Target, an antitoxin SocA-like Panacea domain-containing protein from Hymenobacteraceae: MNTAFFDYEKAMQALLYVVSELKAPTLHQAFKALYFAEQDYLGNYGNTMLGDTFIKMEAGPVPSRIYHLVQMADGRYNGNWLGTLGIQYAKQNIEVIQGKRLSALVAPDLDYLAGTEKDCLDKAIAFCRNRSFADLKSLSHDAAWDAADMNREMDRLKIAEAGGADESALSYLGESLANNDYCSL

Starting nanobody: QVQLQESGGGLVQAGDSLRLSCTTSGSLFSIYDMGWFRQAPGEEREFGASISNLGRTNYADSVKGRFTISRDNAKNTVYLQMNSLKAEDTAVYYCAAILTLRGLPRYAEYYWGQGTQVTVSS

The two are predicted to dock like this:
Amino acid sequence: MNTAFFDYEKAMQALLYVVSELKAPTLHQAFKALYFAEQDYLGNYGNTMLGDTFIKMEAGPVPSRIYHLVQMADGRYNGNWLGTLGIQYAKQNIEVIQGKRLSALVAPDLDYLAGTEKDCLDKAIAFCRNRSFADLKSLSHDAAWDAADMNREMDRLKIAEAGGADESALSYLGESLANNDYCSL
Amino acid sequence: QVQLQESGGGLVQAGDSLRLSCTTSGSLFSIYDMGWFRQAPGEEREFGASISNLGRTNYADSVKGRFTISRDNAKNTVYLQMNSLKAEDTAVYYCAAILTLRGLPRYAEYYWGQGTQVTVSS
């Protein structure tokens, strides 16, 4: 696992876009939209969109570093990943309302998102908009979630496969992910 | 909510060609898979052709080789070119916008047009 780089500014813009379009969603709804968009992108374009890892949790997959940004905004982050400037950045961009919902404090900067990435986000947002917590939980308990240990990382190749990626898409994705790790060093 | 409007139906002779159009409202066209379905009197609605948001096409065996589905994202429009029409092709043709995630086809949401009548006389 390579921890050298995570583009937290791009990830924040993706989160802000989801939150703005869903109009103050729950954390759960926002995170499932991000999961389904990432899953779709991995299979369709053969690379990660968010650059984040997804953690197996009871209610479904959770994007690890994006959740840390939400915790920073909420005053509940206990780590030192981005320091005090990172906490300030998170608080300036996003708000947690009553511990349950997310509200964008600024408009998303779509220059951070390629057209193909926005398409995947738009599709996932539309899919999640009218679905209940129970539906989204159940739908996100896919084969990749099943294969992981509770509170551990889900495998990106399994995420893509669970999202319907065929053998050639998985082979391409495997090469892309290996190259990303090399370049990040 | 997505809205769909079909056009181009009518009465034609067997062997003729006909082109159906379906226009959607809004900027969401590019996220939908699009399809043409048909329903003869007294029958269940059946799949004819589909085109994914990425351009991949699929056809029912009964129309393969005779029908061609295409889309123009700039015009928010999907087309069905129907060649070598047969009496058996007589039906109401419905345009569908299909919201689905790649791994969850069983949970697809369908939005339907009002339909356009195609009648093929012998």
């Amino acid at each position: 696992m390579n921890t050298a780089f995570f583009d937290y500014e791009k990830a924040m813009q993706a989160l802000l876009y989801v939150v703005s379009e869903l109009k103050a969603p729950t954390l759960h709804q926002a995170f499932k939209a991000l999961y389904f968009a990432e899953q779709d992108y991995l299979g369709n374009y053969g690379n990660t969109m968010l650059g984040d890892t997804f953690i197996k949790m009871e209610a479904g997959p959770v994007p690890s570093r994006i959740y840390h940004l939400v915790q920073m905004a909420d005053g509940r982050y206990n780590g030192n990943w981005l320091g005090t400037l990172g906490i300030q950045y998170a608080k300036q961009n996003i708000e947690v309302i009553q511990g349950k919902r997310l509200s964008a404090l600024v408009a998303p900067d779509l220059d951070y998102l390629a057209g193909t990435e926005k398409d995947c986000l738009d599709k996932a947002i539309a899919f999640c908009r009218n679905r209940s917590f129970a539906d989204l939980k159940s739908l996100s308990h896919d084969a990749a979630w099943d294969a992981a240990d509770m509170n551990r990382e889900m495998d990106r190749l399994k995420i893509a496969e669970a999202g319907g990626a065929d053998e050639s898409a998985l082979s391409y994705l495997g090469e892309s992910l290996a190259n990303n790790d090399y370049c990040s060093l | 909510q997505v809205q769909l409007q079909e056009s181009g139906g009518g009465l034609v002779q067997a062997g003729d060609s006909l082109r159906l159009s379906c226009t959607t409202s809004g900027s969401l066209f590019s996220i939908y898979d699009m399809g043409w379905f048909r329903q003869a009197p007294g029958e269940e609605r059946e799949f004819g052709a589909s085109i994914s948001n990425l351009g991949r096409t699929n056809y029912a065996d009964s129309v393969k080789g005779r029908f061609t589905i295409s889309r123009d994202n700039a015009k928010n429009t999907v087309y069905l070119q129907m060649n070598s029409l047969k009496a058996e092709d007589t039906a109401v043709y419905y345009c569908a916008a299909i919201l689905t995630l790649r791994g969850l086809p069983r949970y697809a949401e369908y939005y339907w047009g009002q339909g356009t009548q195609v009648t093929v006389s012998s």

The site is mostly helical. The nanobody's CDR3 covers a hydrophobic patch formed by the target's Phe36, Phe127 and Leu139, and reaches its Asn44, Arg131 and Gly163. CDR1 rests against the target's Asp122 and Lys123. Numbering is sequential along each chain, with no antibody scheme, and all substitutions are in the nanobody. Every structure and change in binding here comes from computation, not experiment.

## Candidate 1

L101Y+R102Y underperforms the starting design in silico. In CDR3, Leu101 originally packs against the target's Phe36, Lys123 and Phe127, while Arg102 hydrogen-bonds to its Asn44 and Gly43 backbone. The two tyrosines yield no reliable pose, so their effects cannot be traced.

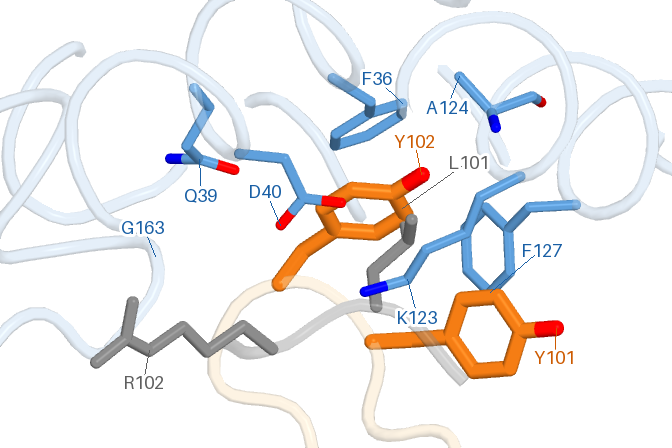
L101Y+R102Y near the target's Phe36, Lys123 and Phe127, with old side chains gray, new ones orange and target residues blue. Only one of the repeated predictions is pictured each time, with dashes for its possible hydrogen bonds; some don't hold up in repeat predictions, and the text doesn't count them.

## Candidate 2

L101F+R102A underperforms by a wide margin in silico. Phenylalanine keeps position 101 hydrophobic, but alanine cannot make Arg102's side-chain hydrogen bonds. The model fails to place this nanobody with confidence, and either substitution could be responsible.

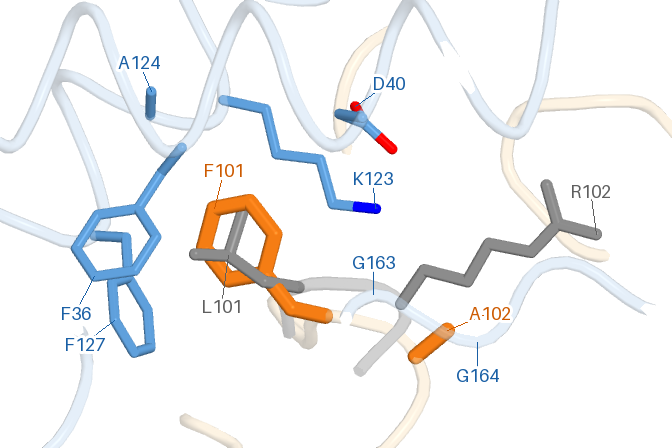
L101F+R102A with the target's Phe36, Phe127, Gly163 and Gly164.

## Candidate 3

L99F+L101S also underperforms heavily in silico, with an uncertain pose. Leu99, in CDR3, normally lies against the target's Ala126. A ring may crowd that spot, and a small polar serine at 101 would leave the target's phenylalanines poorly covered.

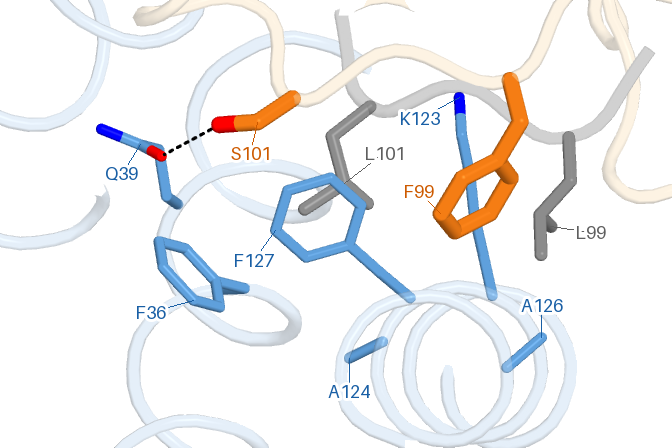
L99F+L101S beside the target's Phe36, Ala126 and Phe127.

## Candidate 4

T100G strongly outperforms the starting design in silico and becomes the running best. Thr100, in CDR3, only grazes the target's Lys123, and glycine grazes Lys123 and Phe127. Arg102 even loses its hydrogen bond to the target's Gly43 and its packing on Gly163. The contacts do not explain the gain, though glycine may let the loop bend more comfortably.

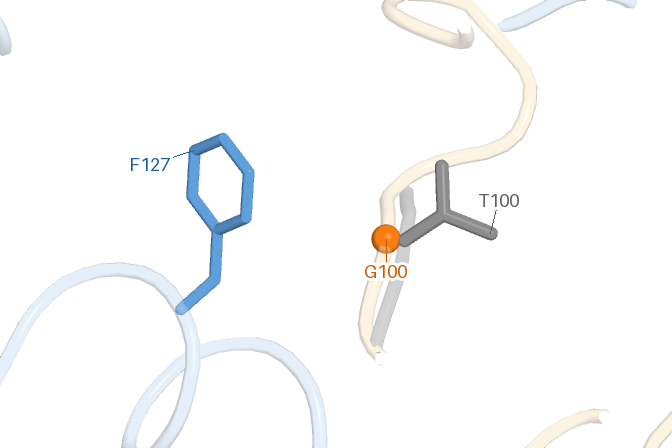
T100G next to the target's Phe127.

## Candidate 5

With N53S+G103S, the design underperforms the running best badly in silico. In CDR2, Asn53 hydrogen-bonds to the target's Lys123, which the shorter serine hardly reaches. In CDR3, Gly103's backbone hydrogen bond with the target's Gly163 gives way to simple packing, and Leu104 leaves the target's Phe36. Any of these losses could contribute.

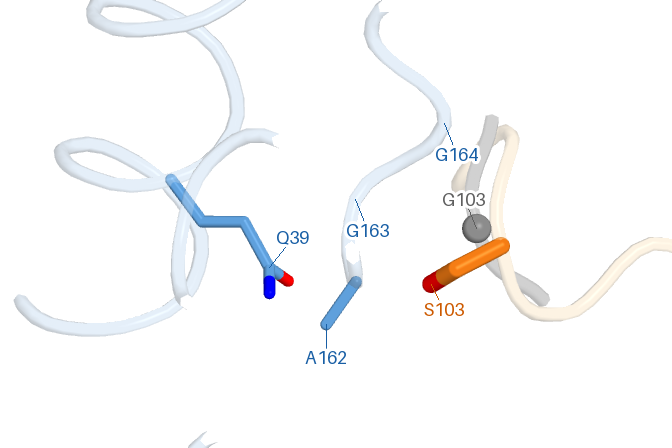
G103S by the target's Ala162, Gly163 and Gly164.

## Candidate 6

L101F+Y107H outperforms the running best in silico and is carried forward. Phe101 keeps leucine's contacts with the target's Phe36, Lys123 and Phe127 and adds Asp40 and Ala124, suggesting that a ring fills this space better. His107, also in CDR3, retains tyrosine's backbone hydrogen bond to the target's Arg131 and its packing on Leu139, but gives up Phe127.

Gly100 gains a backbone hydrogen bond to the target's Lys123, while Asn53 loses its bond to that lysine and Arg102 loses one to the target's Gly164 backbone. The credit cannot be divided between the substitutions.

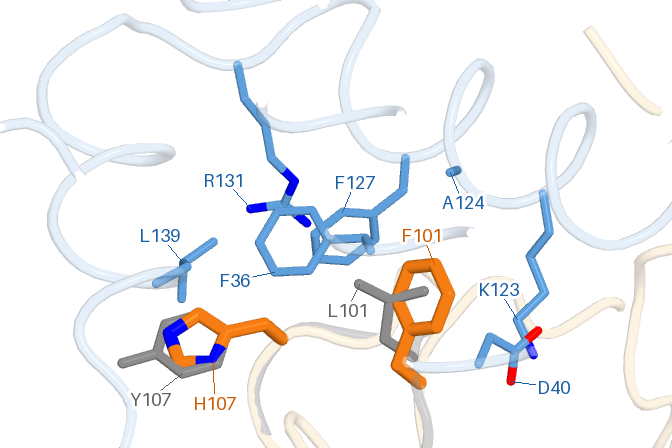
L101F+Y107H among the target's Phe36, Asp40, Phe127, Arg131 and Leu139.

## Candidate 7

L99I+F101E falls far behind, underperforming the running best in silico. No dependable pose emerges. Glutamate would put a negative charge where Phe101 meets two target rings and the acidic Asp40, a likely mismatch, although isoleucine at 99 may contribute too.

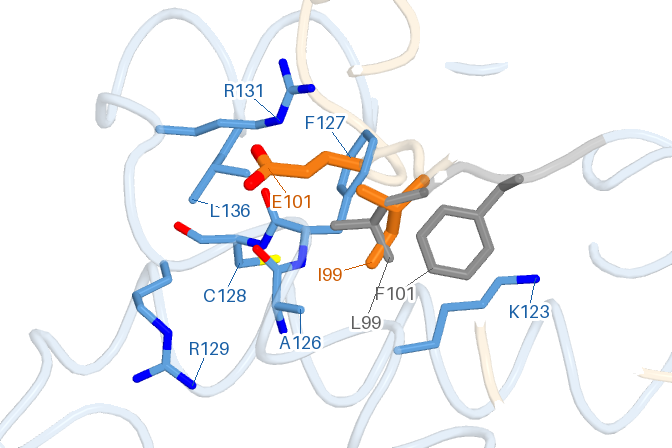
L99I+F101E laid onto the earlier pose, with the target's Lys123, Ala126 and Phe127.

## Candidate 8

For R102K+L104W, the result is marked underperformance in silico. Lysine preserves Arg102's charge and its packing on the target's Gly164, but not the hydrogen bond to Asn44. Tryptophan keeps Leu104's contacts with the target's Phe36 and Leu139 while trading Phe127 for Gln39. It may be too bulky to sit where leucine does.

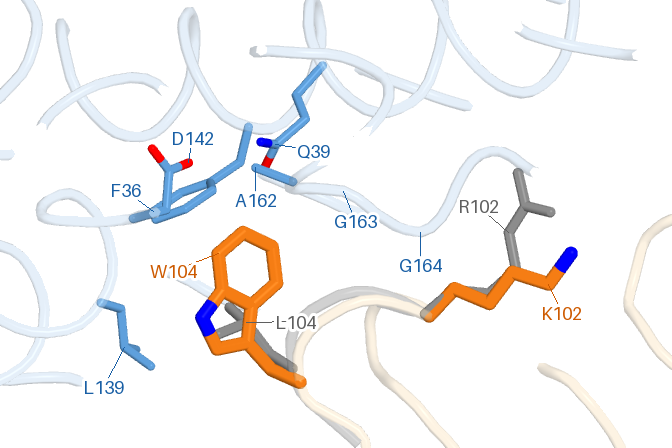
R102K+L104W near the target's Phe36, Gln39, Leu139 and Gly164.

## Candidate 9

L28F+R102N underperforms in silico. In CDR1, phenylalanine meets the target's Asp122 just as Leu28 does, and Ile31 picks up a contact with the target's Asp119. Asn102 merely brushes the target's Asn44, Gly163 and Gly164, so losing arginine's reach and hydrogen bond is a plausible cost.

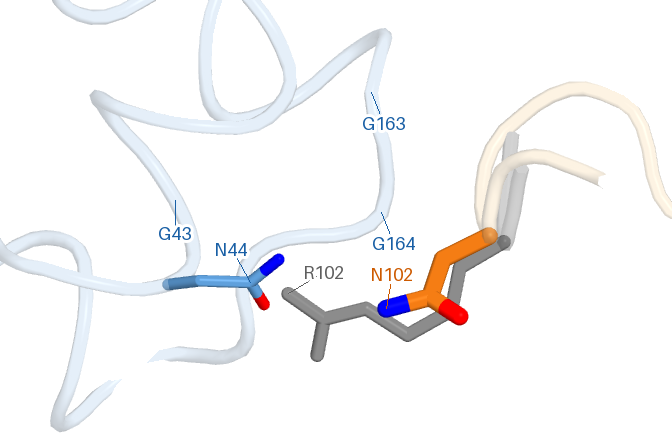
R102N opposite the target's Asn44, Gly163 and Gly164.

## Candidate 10

On its own, L99I underperforms the running best in silico. Isoleucine keeps the contact with the target's Ala126 and adds Phe127, while Ile31 gains the target's Asp119. These additions do not account for the decline. Branching close to the backbone may suit the loop less well than leucine's shape.

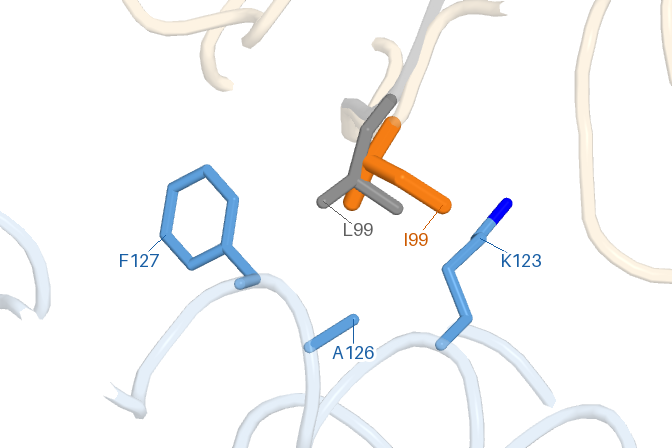
L99I against the target's Ala126 and Phe127.

## Candidate 11

R102L+H107W underperforms severely in silico, and its placement is unresolved. Leucine cannot supply Arg102's hydrogen bond to the target's Asn44, and tryptophan may crowd the space His107 occupies by the target's Arg131 and Leu139.

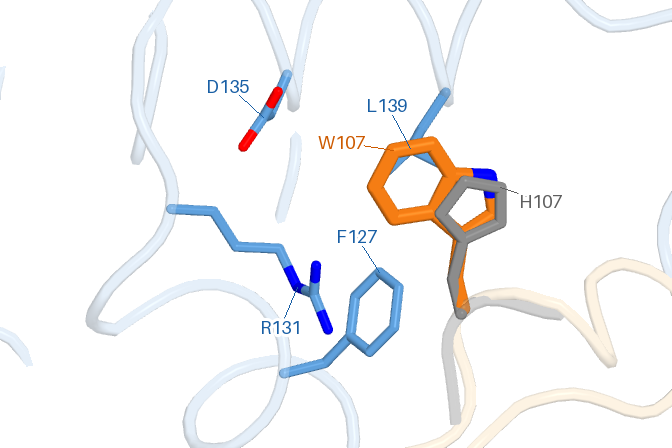
H107W with the target's Phe127, Arg131 and Leu139.

## Candidate 12

The pair S30K+G100D underperforms substantially in silico. In CDR1, Ser30's faint contact with the target's Asp119 becomes a lysine salt bridge. Asp100 keeps the backbone hydrogen bond to the target's Lys123, and Leu99 gains the target's Phe127. The contacts show no obvious fault, but the earlier gain from removing threonine suggests that a side chain at 100 is costly.

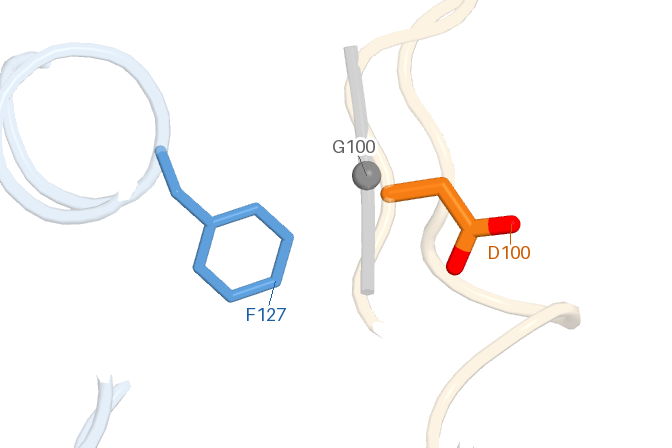
G100D alongside the target's Phe127.

## Candidate 13

S30R+N53R outperforms the running best in silico and takes its place. Arg30 forms a salt bridge with the target's Asp119, which serine scarcely touches. Asn53 has no stable contact by this stage, whereas Arg53 forms a salt bridge with the target's Asp40 and a hydrogen bond to Tyr45. Together, these long, positive side chains appear to outweigh any repulsion between Arg53 and the target's nearby Lys123.

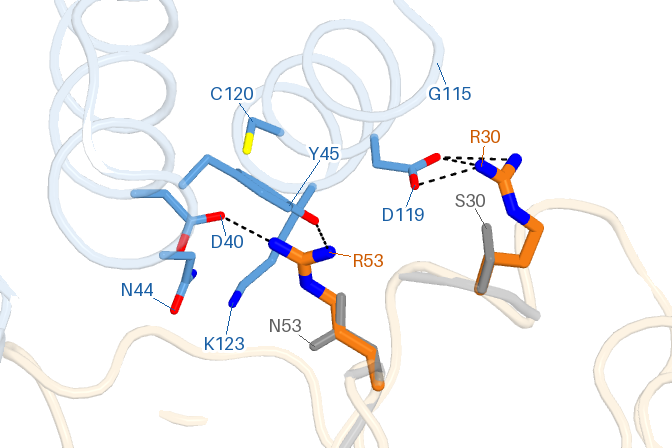
S30R+N53R with the target's Asp40, Tyr45, Asp119 and Lys123.

## Candidate 14

In silico, G103K+L104Y underperforms the running best by a long way and gives no trustworthy pose. Lysine adds bulk where Gly103 bonds backbone to backbone with the target's Gly163. Tyrosine brings a larger, more polar group to Leu104's place on the hydrophobic patch. Either could dislodge the loop.

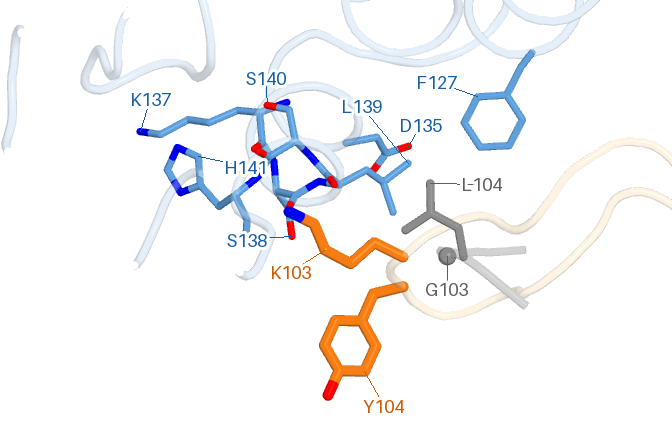
G103K+L104Y laid onto the earlier pose, near the target's Phe127 and Leu139.

## Candidate 15

F101I+G103L underperforms sharply in silico. Ile101 keeps only the target's Phe36 and Phe127, losing Asp40, Lys123 and Ala124. Leu103 packs on the target's Ala162 and Gly164 but lacks glycine's backbone bond to Gly163, which Arg102 now touches and hydrogen-bonds to instead. Leu104 slips off both target phenylalanines and Arg53 loses its bond to the target's Tyr45, suggesting a wider disturbance.

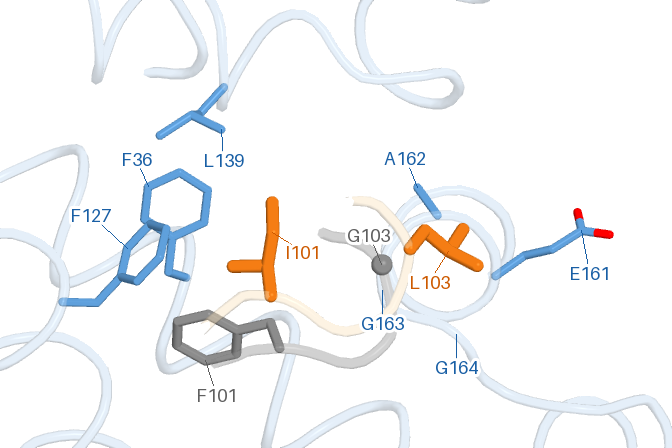
F101I+G103L with the target's Phe36, Phe127, Ala162 and Gly164.

## Candidate 16

L54A+L99I underperforms greatly in silico. Leu54, in CDR2, packs on the target's Asn44, but alanine makes no lasting contact. Ile99 shifts from the target's Ala126 to Phe127, and Arg53 loses its hydrogen bond to the target's Tyr45. L99I alone costs less in an earlier background, so trimming Leu54 probably adds to the drop.

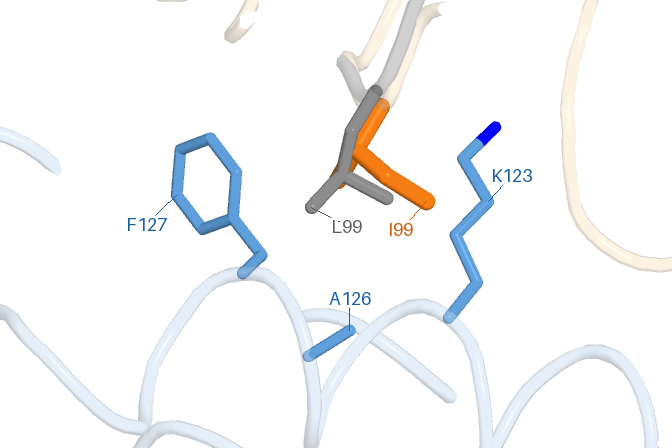
L99I near the target's Lys123, Ala126 and Phe127.

## Candidate 17

The single substitution I31E underperforms the running best by a large margin in silico, leaving the pose in doubt. Ile31, in CDR1, packs against the target's Asp122 and Lys123. Glutamate gives up that nonpolar surface and probably meets repulsion from the target's Asp119 and Asp122, despite the neighboring lysine.

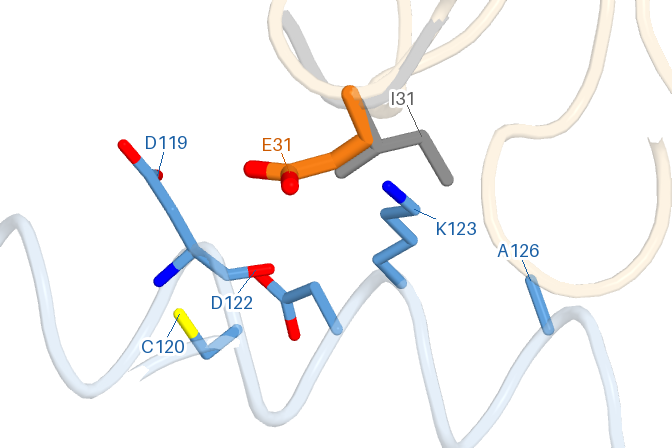
I31E laid onto the earlier pose, by the target's Asp119, Asp122 and Lys123.

## What the predictions favor

The overall best is candidate 13: QVQLQESGGGLVQAGDSLRLSCTTSGSLFRIYDMGWFRQAPGEEREFGASISRLGRTNYADSVKGRFTISRDNAKNTVYLQMNSLKAEDTAVYYCAAILGFRGLPRHAEYYWGQGTQVTVSS

It carries S30R+N53R+T100G+L101F+Y107H, far outperforms the starting design in silico and has a confidently predicted interface.

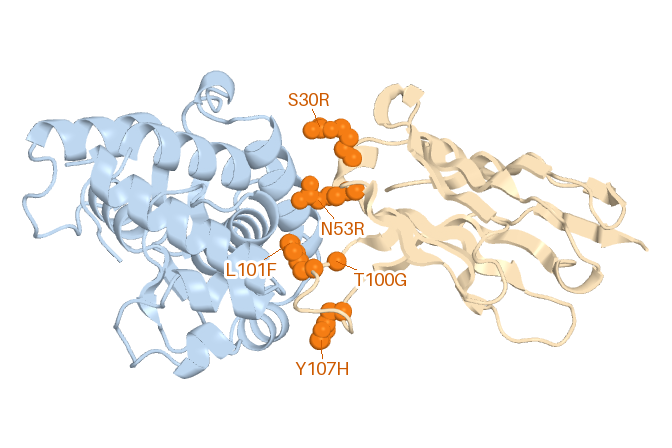
The final complex, with the target pale blue, the nanobody pale orange and side chains that differ from the start as orange spheres.

The predictions favor a hydrophobic CDR3 core, with Phe101 and Leu104 on the target's Phe36 and Phe127, and Leu99 on its Ala126. Glycine is favored at 100 and 103, whose backbones bond to the target's Lys123 and Gly163. His107 and Glu109 engage the target's Arg131 through a backbone hydrogen bond and a salt bridge.

Around that core, the favored design pairs Arg30 and Arg53 with the target's Asp119 and Asp40, and packs Ile31 on its Asp122 and Lys123 and Leu54 on its Asn44. Arg102 is worth keeping because every candidate replacing it underperforms, although its only notable final contact is packing on the target's Gly164.

The clearest things to avoid, each tested alone, are glutamate at 31, isoleucine at 99 and threonine at 100. Paired substitutions also argue, less directly, against small or acidic residues at 101, any side chain at 103 and large aromatics at 104.